# Maturing a nanobody against a BAG domain-containing protein

The target is a BAG domain-containing protein from Agaricomycetes.

Target sequence: MVTVKWGREKLSFQLPDPNTRLGDIRQTLSEYTHLPPNAFKLVHSGVVMKDDNAPISAYHLKPNSTIAIIGSADAPPSAPAQQTKQAPPPPRSEQSTINQIQSEMQTVRSTLARDLESLLYSLPQYHAAGDAQAGMNREHLRLGELLLQTLLRLDGINAEGEWQDARRERKESVREVQALLDRLDGAWQNRGN

Starting binder, a nanobody, with each chain numbered sequentially from its first residue: QVQLVETGGGLVQAGGSLRLSCATSGFTFSIQSMGWYRQAPGKERELVASISSKGITVYADSVKGRFTISRDNAKNTISLEMNSLKPDDTAVYYCNILSPEYNDPDNWGQGTQVTVSS

Backbone model:
């Protein structure tokens, strides 16, 4: 069983065959909730699952996994678990700044780094890949953009001068994301070798 | 025209089991997602289990691990196996097509009563 959080409610679906497409799960949940398929996002381990043609195994869905249904701006009114209303921003603190940085790095480590390793494994075969070259080209652009946007968000997180732990966390996280970008760029320049 | 006939309800003691059946006609069953709903006195009808045309099942948290929905496309039926029944499961149970156009009051069957005594 996979648990689905929908506002304050919980649903469960029987985990189907691992090659089941995400789009079939989205359609099934759309029918259950009566939400249009484009009115919500499916989030697993902090990552929005966007590729409806990918098998669910590519998102590492396992027994006892948890996913969240998160409404868009046009979402139906029965999804109260998200703050869709104006809430006052919490006061900034050193710990809340660290948590923000760590939330960014969870996505990097749980998803982007794995996708990067998959691409890096495939790139030595680039010139022999035939029709798969287009997929590698798209993945290079996708990972490069996502890593760059993460780097810009991390750089934009203000750590006040006396917040030594937050400043260290940001600096280490920026270094980690830059190293991933450098690995991507280096491997792309050497593709096919 | 769509017809939905629920059967298999009854009185059962807590911890007991029942199997509900839903006979359908008047639509192309094999392409439709189907659901079991229940309505307790004074409460709104709630969906408790669904099964897609491809066999993917979804359950409300209140019934997970106790209820099992299934379909038989050859007989145009769905079933609900209910185990470990609780007094809170007492309700009239209805089947229906999940598509929103079938939510009109005139499209529902008469339902089948399930009563769970303590």
């Amino acid at each position: 069983m996979v648990t689905v959080k929908w506002g304050r409610e919980k649903l469960s679906f029987q985990l189907p065959d691992p090659n089941t497409r995400l789009g079939d799960i989205r359609q099934t949940l759309s029918e259950y909730t009566h939400l249009p398929p484009n009115a919500f996002k499916l989030v697993h381990s902090g990552v929005v699952m966007k590729d409806d043609n990918a098998p669910i195994s590519a998102y590492h869905l396992k027994p006892n996994s948890t996913i969240a249904i998160i409404g868009s701006a046009d979402a139906p009114p029965s999804a109260p678990a998200q703050q869709t209303k104006q809430a006052p921003p919490p006061p900034r603190s050193e710990q809340s700044t660290i948590n923000q940085i760590q939330s960014e790095m969870q996505t990097v480590r749980s998803t982007l780094a794995r996708d990067l390793e998959s691409l890096l494994y495939s790139l030595p075969q680039y010139h022999a890949a035939g029709d798969a070259q287009a997929g590698m080209n798209r993945e290079h652009l996708r990972l490069g953009e996502l890593l760059l946007q993460t780097l810009l968000r991390l750089d934009g997180i203000n750590a006040e001068g006396e917040w030594q732990d937050a400043r260290r966390e940001r600096k280490e996280s920026v270094r980690e994301v830059q190293a991933l970008l450098d690995r991507l760029d280096g491997a792309w320049q050497n593709r096919g070798n | 025209q769509v017809q939905l006939v629920e059967t298999g309800g009854g009185l059962v003691q807590a911890g007991g089991s029942l199997r509900l059946s839903c006979a359908t006609s008047g639509f192309t069953f094999s392409i439709q997602s189907m659901g079991w709903y229940r309505q307790a006195p004074g409460k709104e009808r709630e969906l408790v289990a669904s099964i897609s045309s491809k066999g993917i099942t979804v359950y409300a948290d209140s019934v997970k691990g106790r209820f099992t929905i299934s379909r038989d496309n050859a007989k145009n039926t769905i079933s609900l196996e209910m185990n470990s029944l609780k007094p809170d499961d007492t309700a009239v149970y209805y089947c229906n097509i999940l598509s929103p156009e079938y939510n009109d009051p005139d499209n529902w069957g008469q339902g089948t009563q399930v009563t769970v005594s303590s």

Every verdict on binding below rests on a score computed for a predicted interface, and the structures are computed too; nothing here was measured.

## L98E/N103F

Both edits fell in the binder's CDR3 loop. Leu98 rested against Glu31, on a helix of the target, while Asn103 only grazed the target's His34. L98E brought in a negative charge, and N103F a large aromatic ring.

With L98E/N103F, the association of this binder with the target was predicted to deteriorate badly. The model gave no trustworthy placement, so no new contacts could be read. One likely factor is that Glu98 would put a negative charge near the target's own negative Glu31, in place of a greasy side chain. The starting design stayed the current lead.

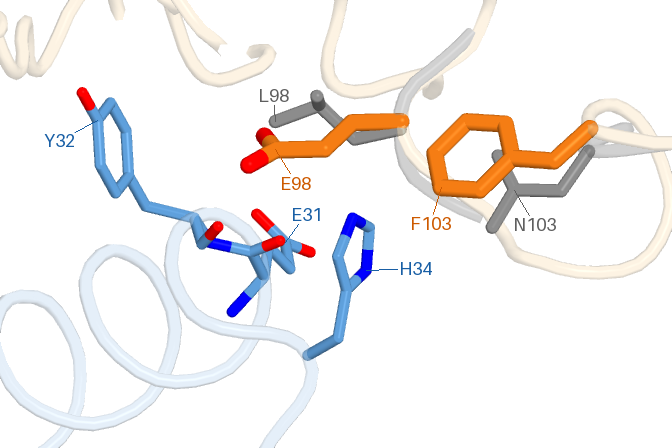
Close-up of L98E/N103F laid onto the earlier design's pose, with the old side chains in gray, the new ones in orange and the target's Glu31, Tyr32 and His34 in blue. Dashes in these pictures mark polar contacts in a single prediction; the text goes by what most predictions agree on, which may be fewer bonds.

## V58N/L98N

This mutant changed Val58, in CDR2, and Leu98 again. Val58 packed against the target's Tyr32, next along the helix from Glu31, which Leu98 touched. Both edits swapped a greasy side chain for the polar asparagine.

The V58N/L98N variant was predicted to lose a great deal of affinity for the target. Its pose was too uncertain to show what either asparagine did. The shared loss of greasy surface is a plausible cause, but the pair cannot say which position mattered more. The current lead was unchanged.

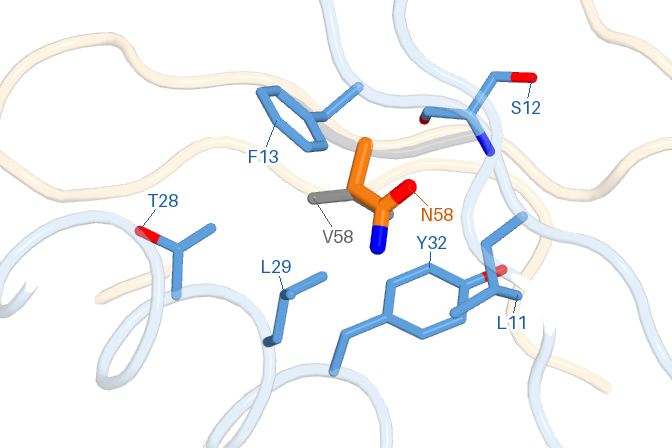
Close-up of V58N laid onto the earlier design's pose, with the target's Leu11, Ser12, Phe13, Thr28, Leu29 and Tyr32.

## S52T/L98W

Ser52, in CDR2, made only slight contact with the target's Thr28 and Glu31. S52T added a methyl group there. L98W kept position 98 greasy but made it much larger.

S52T/L98W was predicted to diminish affinity sharply. Again the model settled on no reliable arrangement. Tryptophan is hydrophobic, so polarity cannot be the complaint here; its bulk may have been too much for the space Leu98 filled, though S52T was not tested alone. The current lead stood.

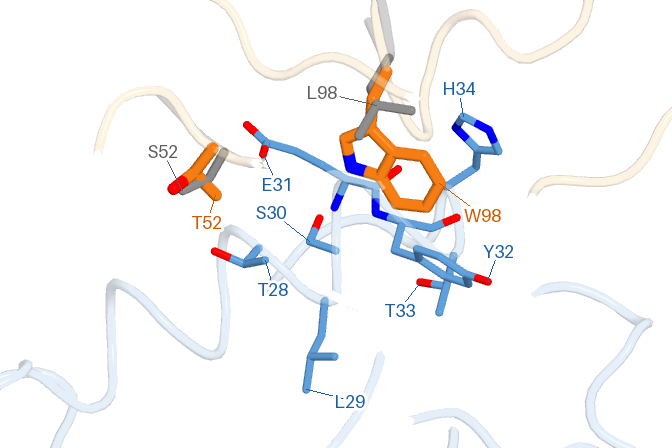
Close-up of S52T/L98W laid onto the earlier design's pose, with target residues Thr28 to His34.

## Y59L/L98S

Tyr59, at the end of CDR2, packed on the target's Met1, and its backbone shared a hydrogen bond with the backbone of the target's Ser12. Y59L removed the aromatic ring but stayed greasy. L98S put a small polar side chain beside Glu31.

With Y59L/L98S, the association of this binder with the target was predicted to deteriorate by a wide margin. No dependable pose came back. Serine offers far less greasy surface than leucine, and leucine lacks tyrosine's ring, so either edit could have contributed. The lead did not change.

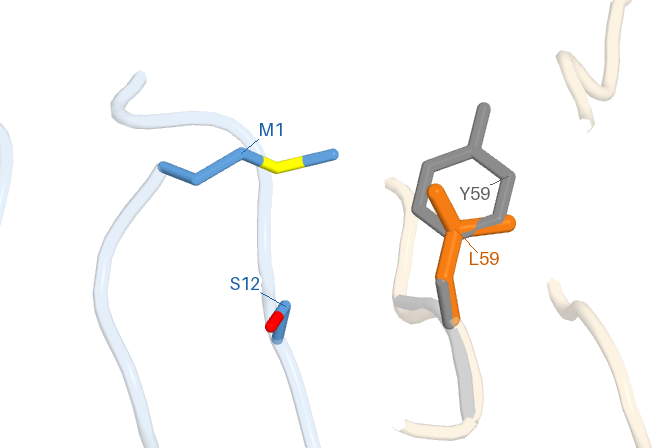
Close-up of Y59L laid onto the earlier design's pose, with the target's Met1 and Ser12.

## Y59S/L98Y

The same two positions changed again. Y59S replaced the ring over Met1 with a small polar side chain, and L98Y placed a ring, larger than leucine and partly polar, next to Glu31.

The Y59S/L98Y variant was predicted to lose much of its affinity for the target. The model could not place it with confidence, so the fate of the old contacts is unknown. The loss of the large side chain at 59 and the added size at 98 are both reasonable suspects. The lead still held Tyr59 and Leu98.

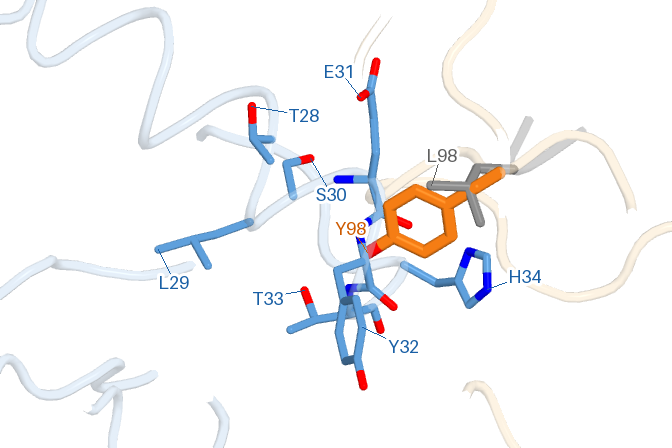
Close-up of L98Y laid onto the earlier design's pose, with target residues Thr28 to His34.

## S99R/D106Y

Both edits lay in CDR3, and neither Ser99 nor Asp106 had a steady contact with the target. S99R introduced a long, positively charged side chain; D106Y exchanged a negative charge for an aromatic ring.

S99R/D106Y was predicted to enhance affinity, a plain gain. Neither new side chain made a steady contact of its own. The pose shifted instead: the binder's Pro100 came to pack on the target's His34, while Leu47 lost its backbone hydrogen bond to Tyr32. These contacts only partly account for the gain, and the two edits cannot be separated. Both were carried forward in the new current lead.

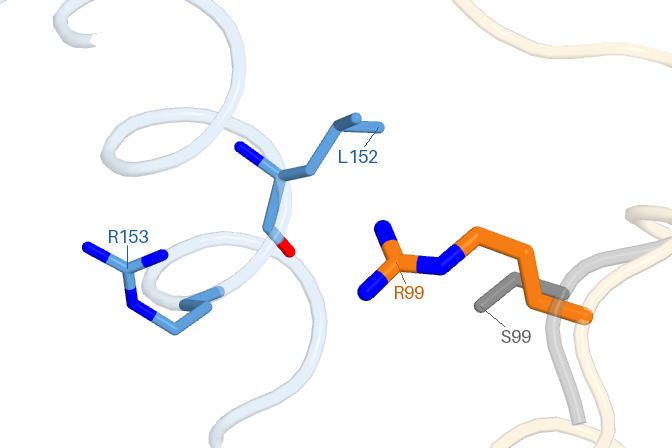
Close-up of S99R, with the old binder laid onto the new pose and the target's Leu152 and Arg153.

## G26V/Y102L

Gly26, in CDR1, had no steady contact with the target, and Tyr102, in CDR3, only brushed its Leu152. G26V added a small greasy side chain, and Y102L traded a ring for a smaller greasy group.

With G26V/Y102L, the association of this binder with the target was predicted to hold at about the same level. The pose moved, and neither new residue touched the target steadily. Since the old side chains contributed little visible contact, a small effect is unsurprising. Neither edit was adopted.

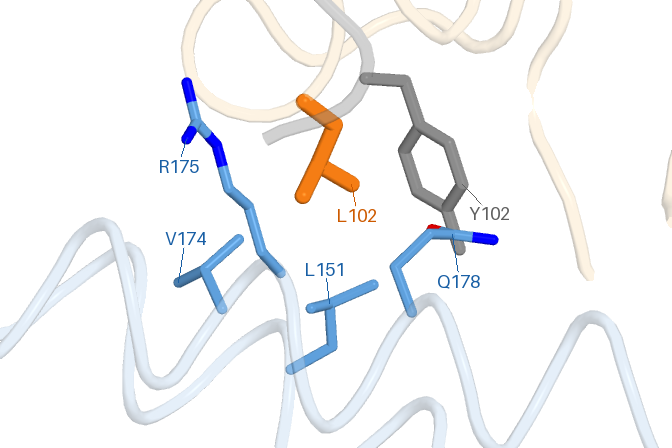
Close-up of Y102L, with the old binder laid onto the new pose and the target's Leu151, Val174, Arg175 and Gln178.

## L98H/R99E

Leu98 still packed on Glu31, whereas its neighbor Arg99 had no steady contact in the current lead. L98H brought in a polar ring, and R99E reversed the charge next door.

The L98H/R99E variant was predicted to lose a large share of its affinity for the target. No confident model emerged. Histidine gives up much of leucine's greasy character, which may have hurt, but the charge reversal came with it and cannot be ruled out. Leu98 and Arg99 both stayed in the lead.

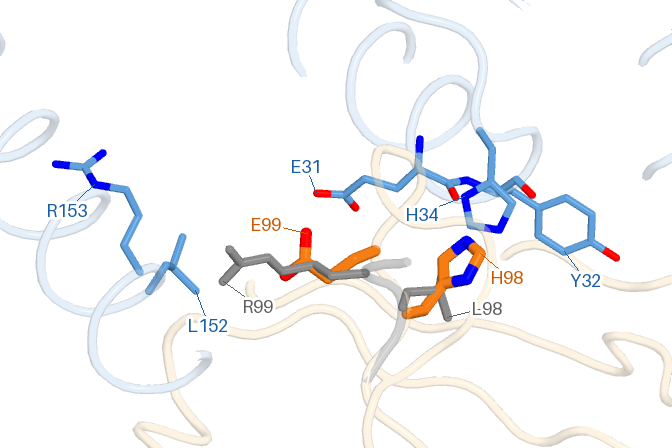
Close-up of L98H/R99E laid onto the earlier design's pose, with the target's Glu31, Tyr32, His34, Leu152 and Arg153.

## Q32L/L98W/P100V

This mutant combined three edits. Gln32, in CDR1, had no steady contact; Leu98 packed on Glu31; Pro100 packed on His34. Leucine, tryptophan and valine took their places, all of them greasy.

Q32L/L98W/P100V was predicted to diminish affinity heavily. The interface could not be modelled reliably. Tryptophan's size at 98 is again a possible cause, and swapping out Pro100 put the His34 contact at risk. Three simultaneous edits leave the blame shared, and the current lead was kept.

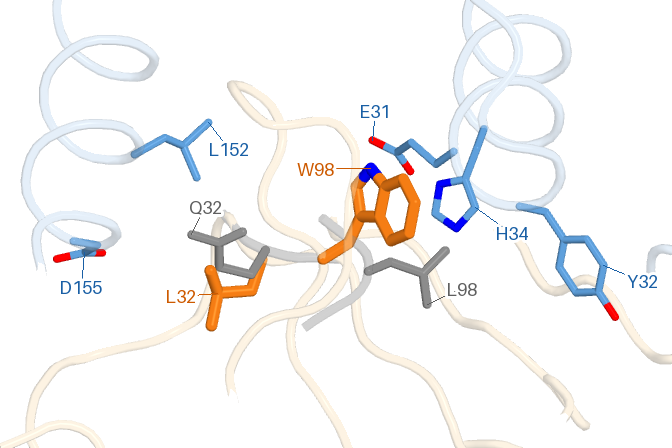
Close-up of Q32L/L98W laid onto the earlier design's pose, with the target's Glu31, Tyr32, His34, Leu152 and Asp155.

## S33V/S50R

Ser33, in CDR1, hydrogen-bonded to the target's Glu31, and Ser50, in CDR2, packed on Tyr32. S33V gave a side chain that cannot hydrogen-bond, while S50R replaced a small residue with a long, charged one.

With S33V/S50R, the association of this binder with the target was predicted to deteriorate severely. The model offered no usable pose. Arginine's much greater size beside Tyr32 is a likely problem, though the change at Ser33 may have added to it. The lead kept both serines.

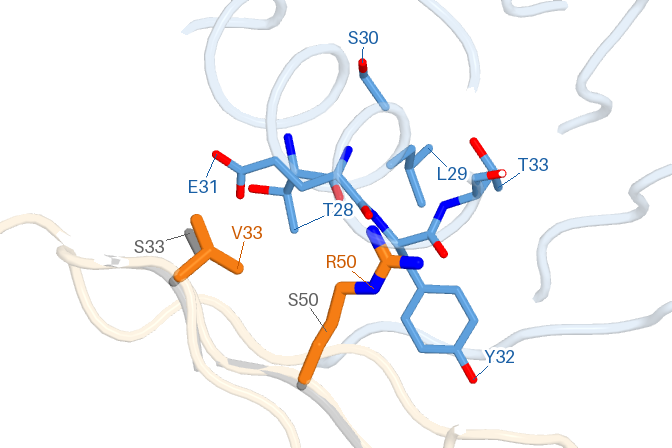
Close-up of S33V/S50R laid onto the earlier design's pose, with target residues Thr28 to Thr33.

## G26R/I56L

Gly26 remained without a steady contact. Ile56, in CDR2, packed on Asp24, Ile25 and Thr28 of the target's helix. G26R added a positive charge, and I56L kept the same size and greasiness in a different shape.

The G26R/I56L variant was predicted to keep the affinity of the current lead. Leu56 held the old contacts and also reached Phe13, Pro16 and Thr20. Elsewhere, Ile31 packed on Glu145, and Leu47 regained its backbone hydrogen bond to Tyr32. These extra contacts brought no predicted gain, and the contacts do not say why. The edits were not carried forward.

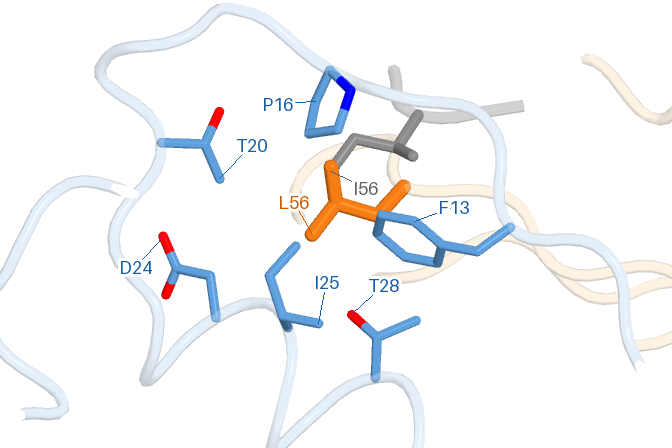
Close-up of I56L, with the target's Phe13, Pro16, Thr20, Asp24, Ile25 and Thr28.

## Q32N/S50R/K54E

Gln32 had no steady contact, Ser50 packed on Tyr32, and Lys54, in CDR2, formed a salt bridge with the target's Asp24. Q32N shortened a polar side chain, S50R again brought in bulk and charge, and K54E turned a positive charge negative.

Q32N/S50R/K54E was predicted to diminish affinity greatly. No pose could be trusted. Glu54 could not form the salt bridge and would face a like charge on Asp24, a sound reason to expect harm, though S50R may share the blame. The lead was unaltered.

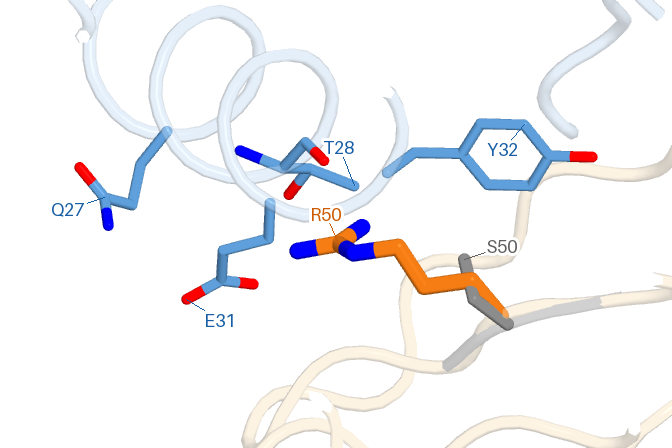
Close-up of S50R laid onto the earlier design's pose, with the target's Gln27, Thr28, Glu31 and Tyr32.

## F27Y/S52Q/V58M

Phe27, in CDR1, had no steady contact; Ser52 packed on Thr28; Val58 packed on Tyr32. F27Y added a hydroxyl group, while S52Q and V58M lengthened their side chains.

With F27Y/S52Q/V58M, the association of this binder with the target was predicted to deteriorate strongly. Yet the modelled contacts looked richer: Gln52 hydrogen-bonded to Thr28, Met58 spread over Leu11, Phe13, Thr28, Leu29 and Tyr32, and Leu47 regained its backbone bond to Tyr32. Tyr27 merely skimmed Asp182. The contacts do not explain the loss. None of the edits was kept.

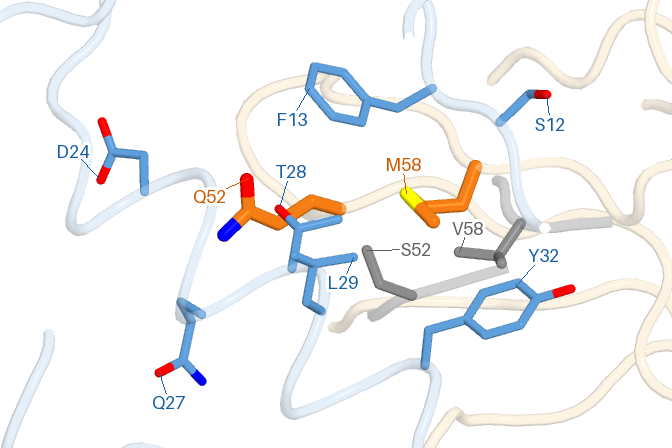
Close-up of S52Q/V58M, with target residues including Phe13, Asp24, Thr28, Leu29 and Tyr32.

## S33G/I56L

Ser33 hydrogen-bonded to Glu31, and Ile56 packed on Asp24, Ile25 and Thr28. S33G removed the side chain altogether, and I56L returned with a new partner.

The S33G/I56L variant was predicted to keep the affinity of the current lead. Gly33 scarcely met Glu31, while Leu56 again extended to Phe13, Pro16 and Thr20, and Leu47 recovered its backbone bond to Tyr32. The wider greasy contact may have offset the lost hydrogen bond. The lead stayed as it was.

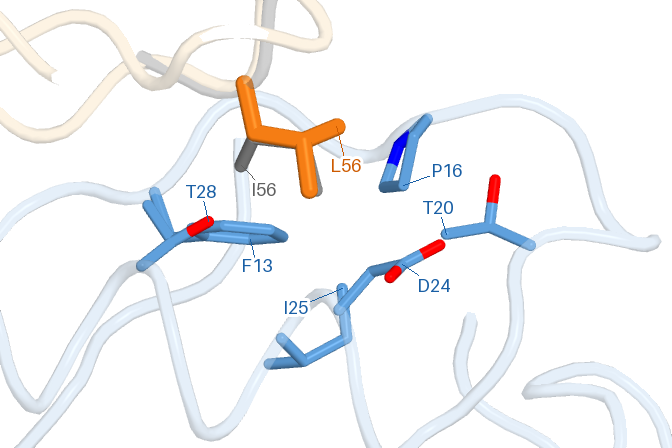
Close-up of I56L, with the old binder laid onto the new pose and the target's Phe13, Pro16, Thr20, Asp24, Ile25 and Thr28.

## Y59N/P100I

Tyr59 packed on Met1 and shared a backbone bond with Ser12; Pro100 packed on His34. Y59N put in a smaller polar side chain, and P100I a flexible greasy one.

Y59N/P100I was predicted to diminish affinity substantially. Asn59 kept the backbone bond to Ser12 but lost the packing on Met1, and Ile100 had no steady contact. Losing both patches of packing probably contributed, in proportions the pair cannot reveal. The lead retained Tyr59 and Pro100.

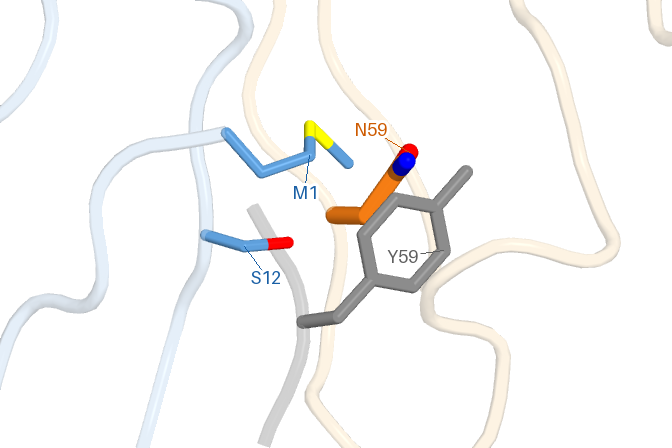
Close-up of Y59N, with the target's Met1 and Ser12.

## F27W/N103Q/D104S

Phe27, Asn103 and Asp104 all lacked steady contacts. F27W enlarged an aromatic side chain in CDR1; in CDR3, N103Q lengthened a polar one and D104S removed a negative charge.

With F27W/N103Q/D104S, the association of this binder with the target was predicted to improve, a plain gain. Trp27 packed on the target's Gly144, Leu181 and Asp185, and Gln32 gained a hydrogen bond to Glu145. Gln103 and Ser104 still touched nothing steadily. Tryptophan's larger surface is the likeliest contributor, but the three edits were never separated. All three joined the lead.

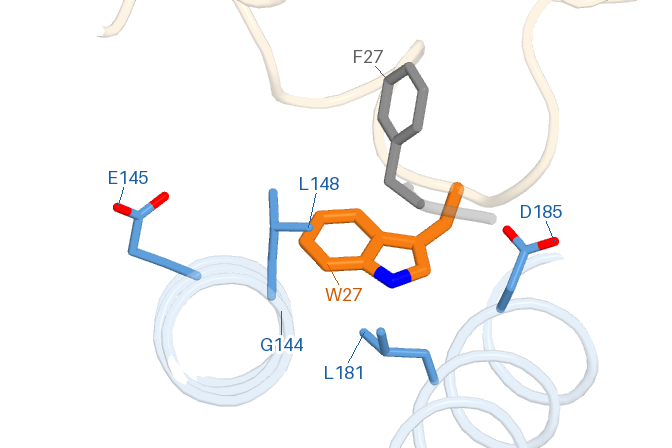
Close-up of F27W, with the old binder laid onto the new pose and the target's Gly144, Glu145, Leu148, Leu181 and Asp185.

## The overall best design

The best design carried F27W/S99R/N103Q/D104S/D106Y and was predicted to bind far better than the start, with moderate confidence in its interface. In this model Arg99 formed a salt bridge with Glu145.

Best binder sequence: QVQLVETGGGLVQAGGSLRLSCATSGWTFSIQSMGWYRQAPGKERELVASISSKGITVYADSVKGRFTISRDNAKNTISLEMNSLKPDDTAVYYCNILRPEYQSPYNWGQGTQVTVSS

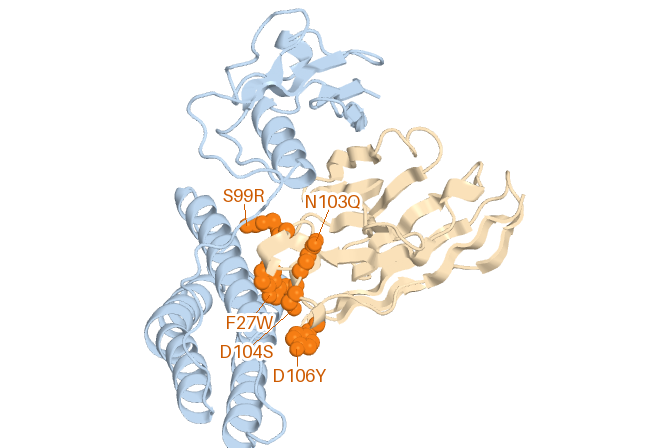
The whole final complex, with the target in pale blue, the binder in pale orange and the side chains that differ from the start as orange spheres.

## What this target wants from a binder

The predictions favor a medium-sized greasy residue at 98, beside the target's Glu31. Glutamate, asparagine, serine, histidine, tyrosine and tryptophan all accompanied large losses there, though always with other edits. They also favor tyrosine at 59 over Met1, valine at 58 and small serine at 50 against Tyr32, and proline at 100 near His34, with the same caveat.

Lys54 suits the negative Asp24, and reversing its charge is best avoided. Position 56 needs a greasy side chain, and isoleucine and leucine seemed interchangeable. Ser33's hydrogen bond to Glu31 appeared dispensable when glycine came with I56L, and position 26 tolerated change.

Across the helices around Glu145 and Leu181, a large aromatic at 27 and a positive charge at 99 look promising, though neither was tested alone. Finally, more contacts did not guarantee a better prediction, as F27Y/S52Q/V58M showed.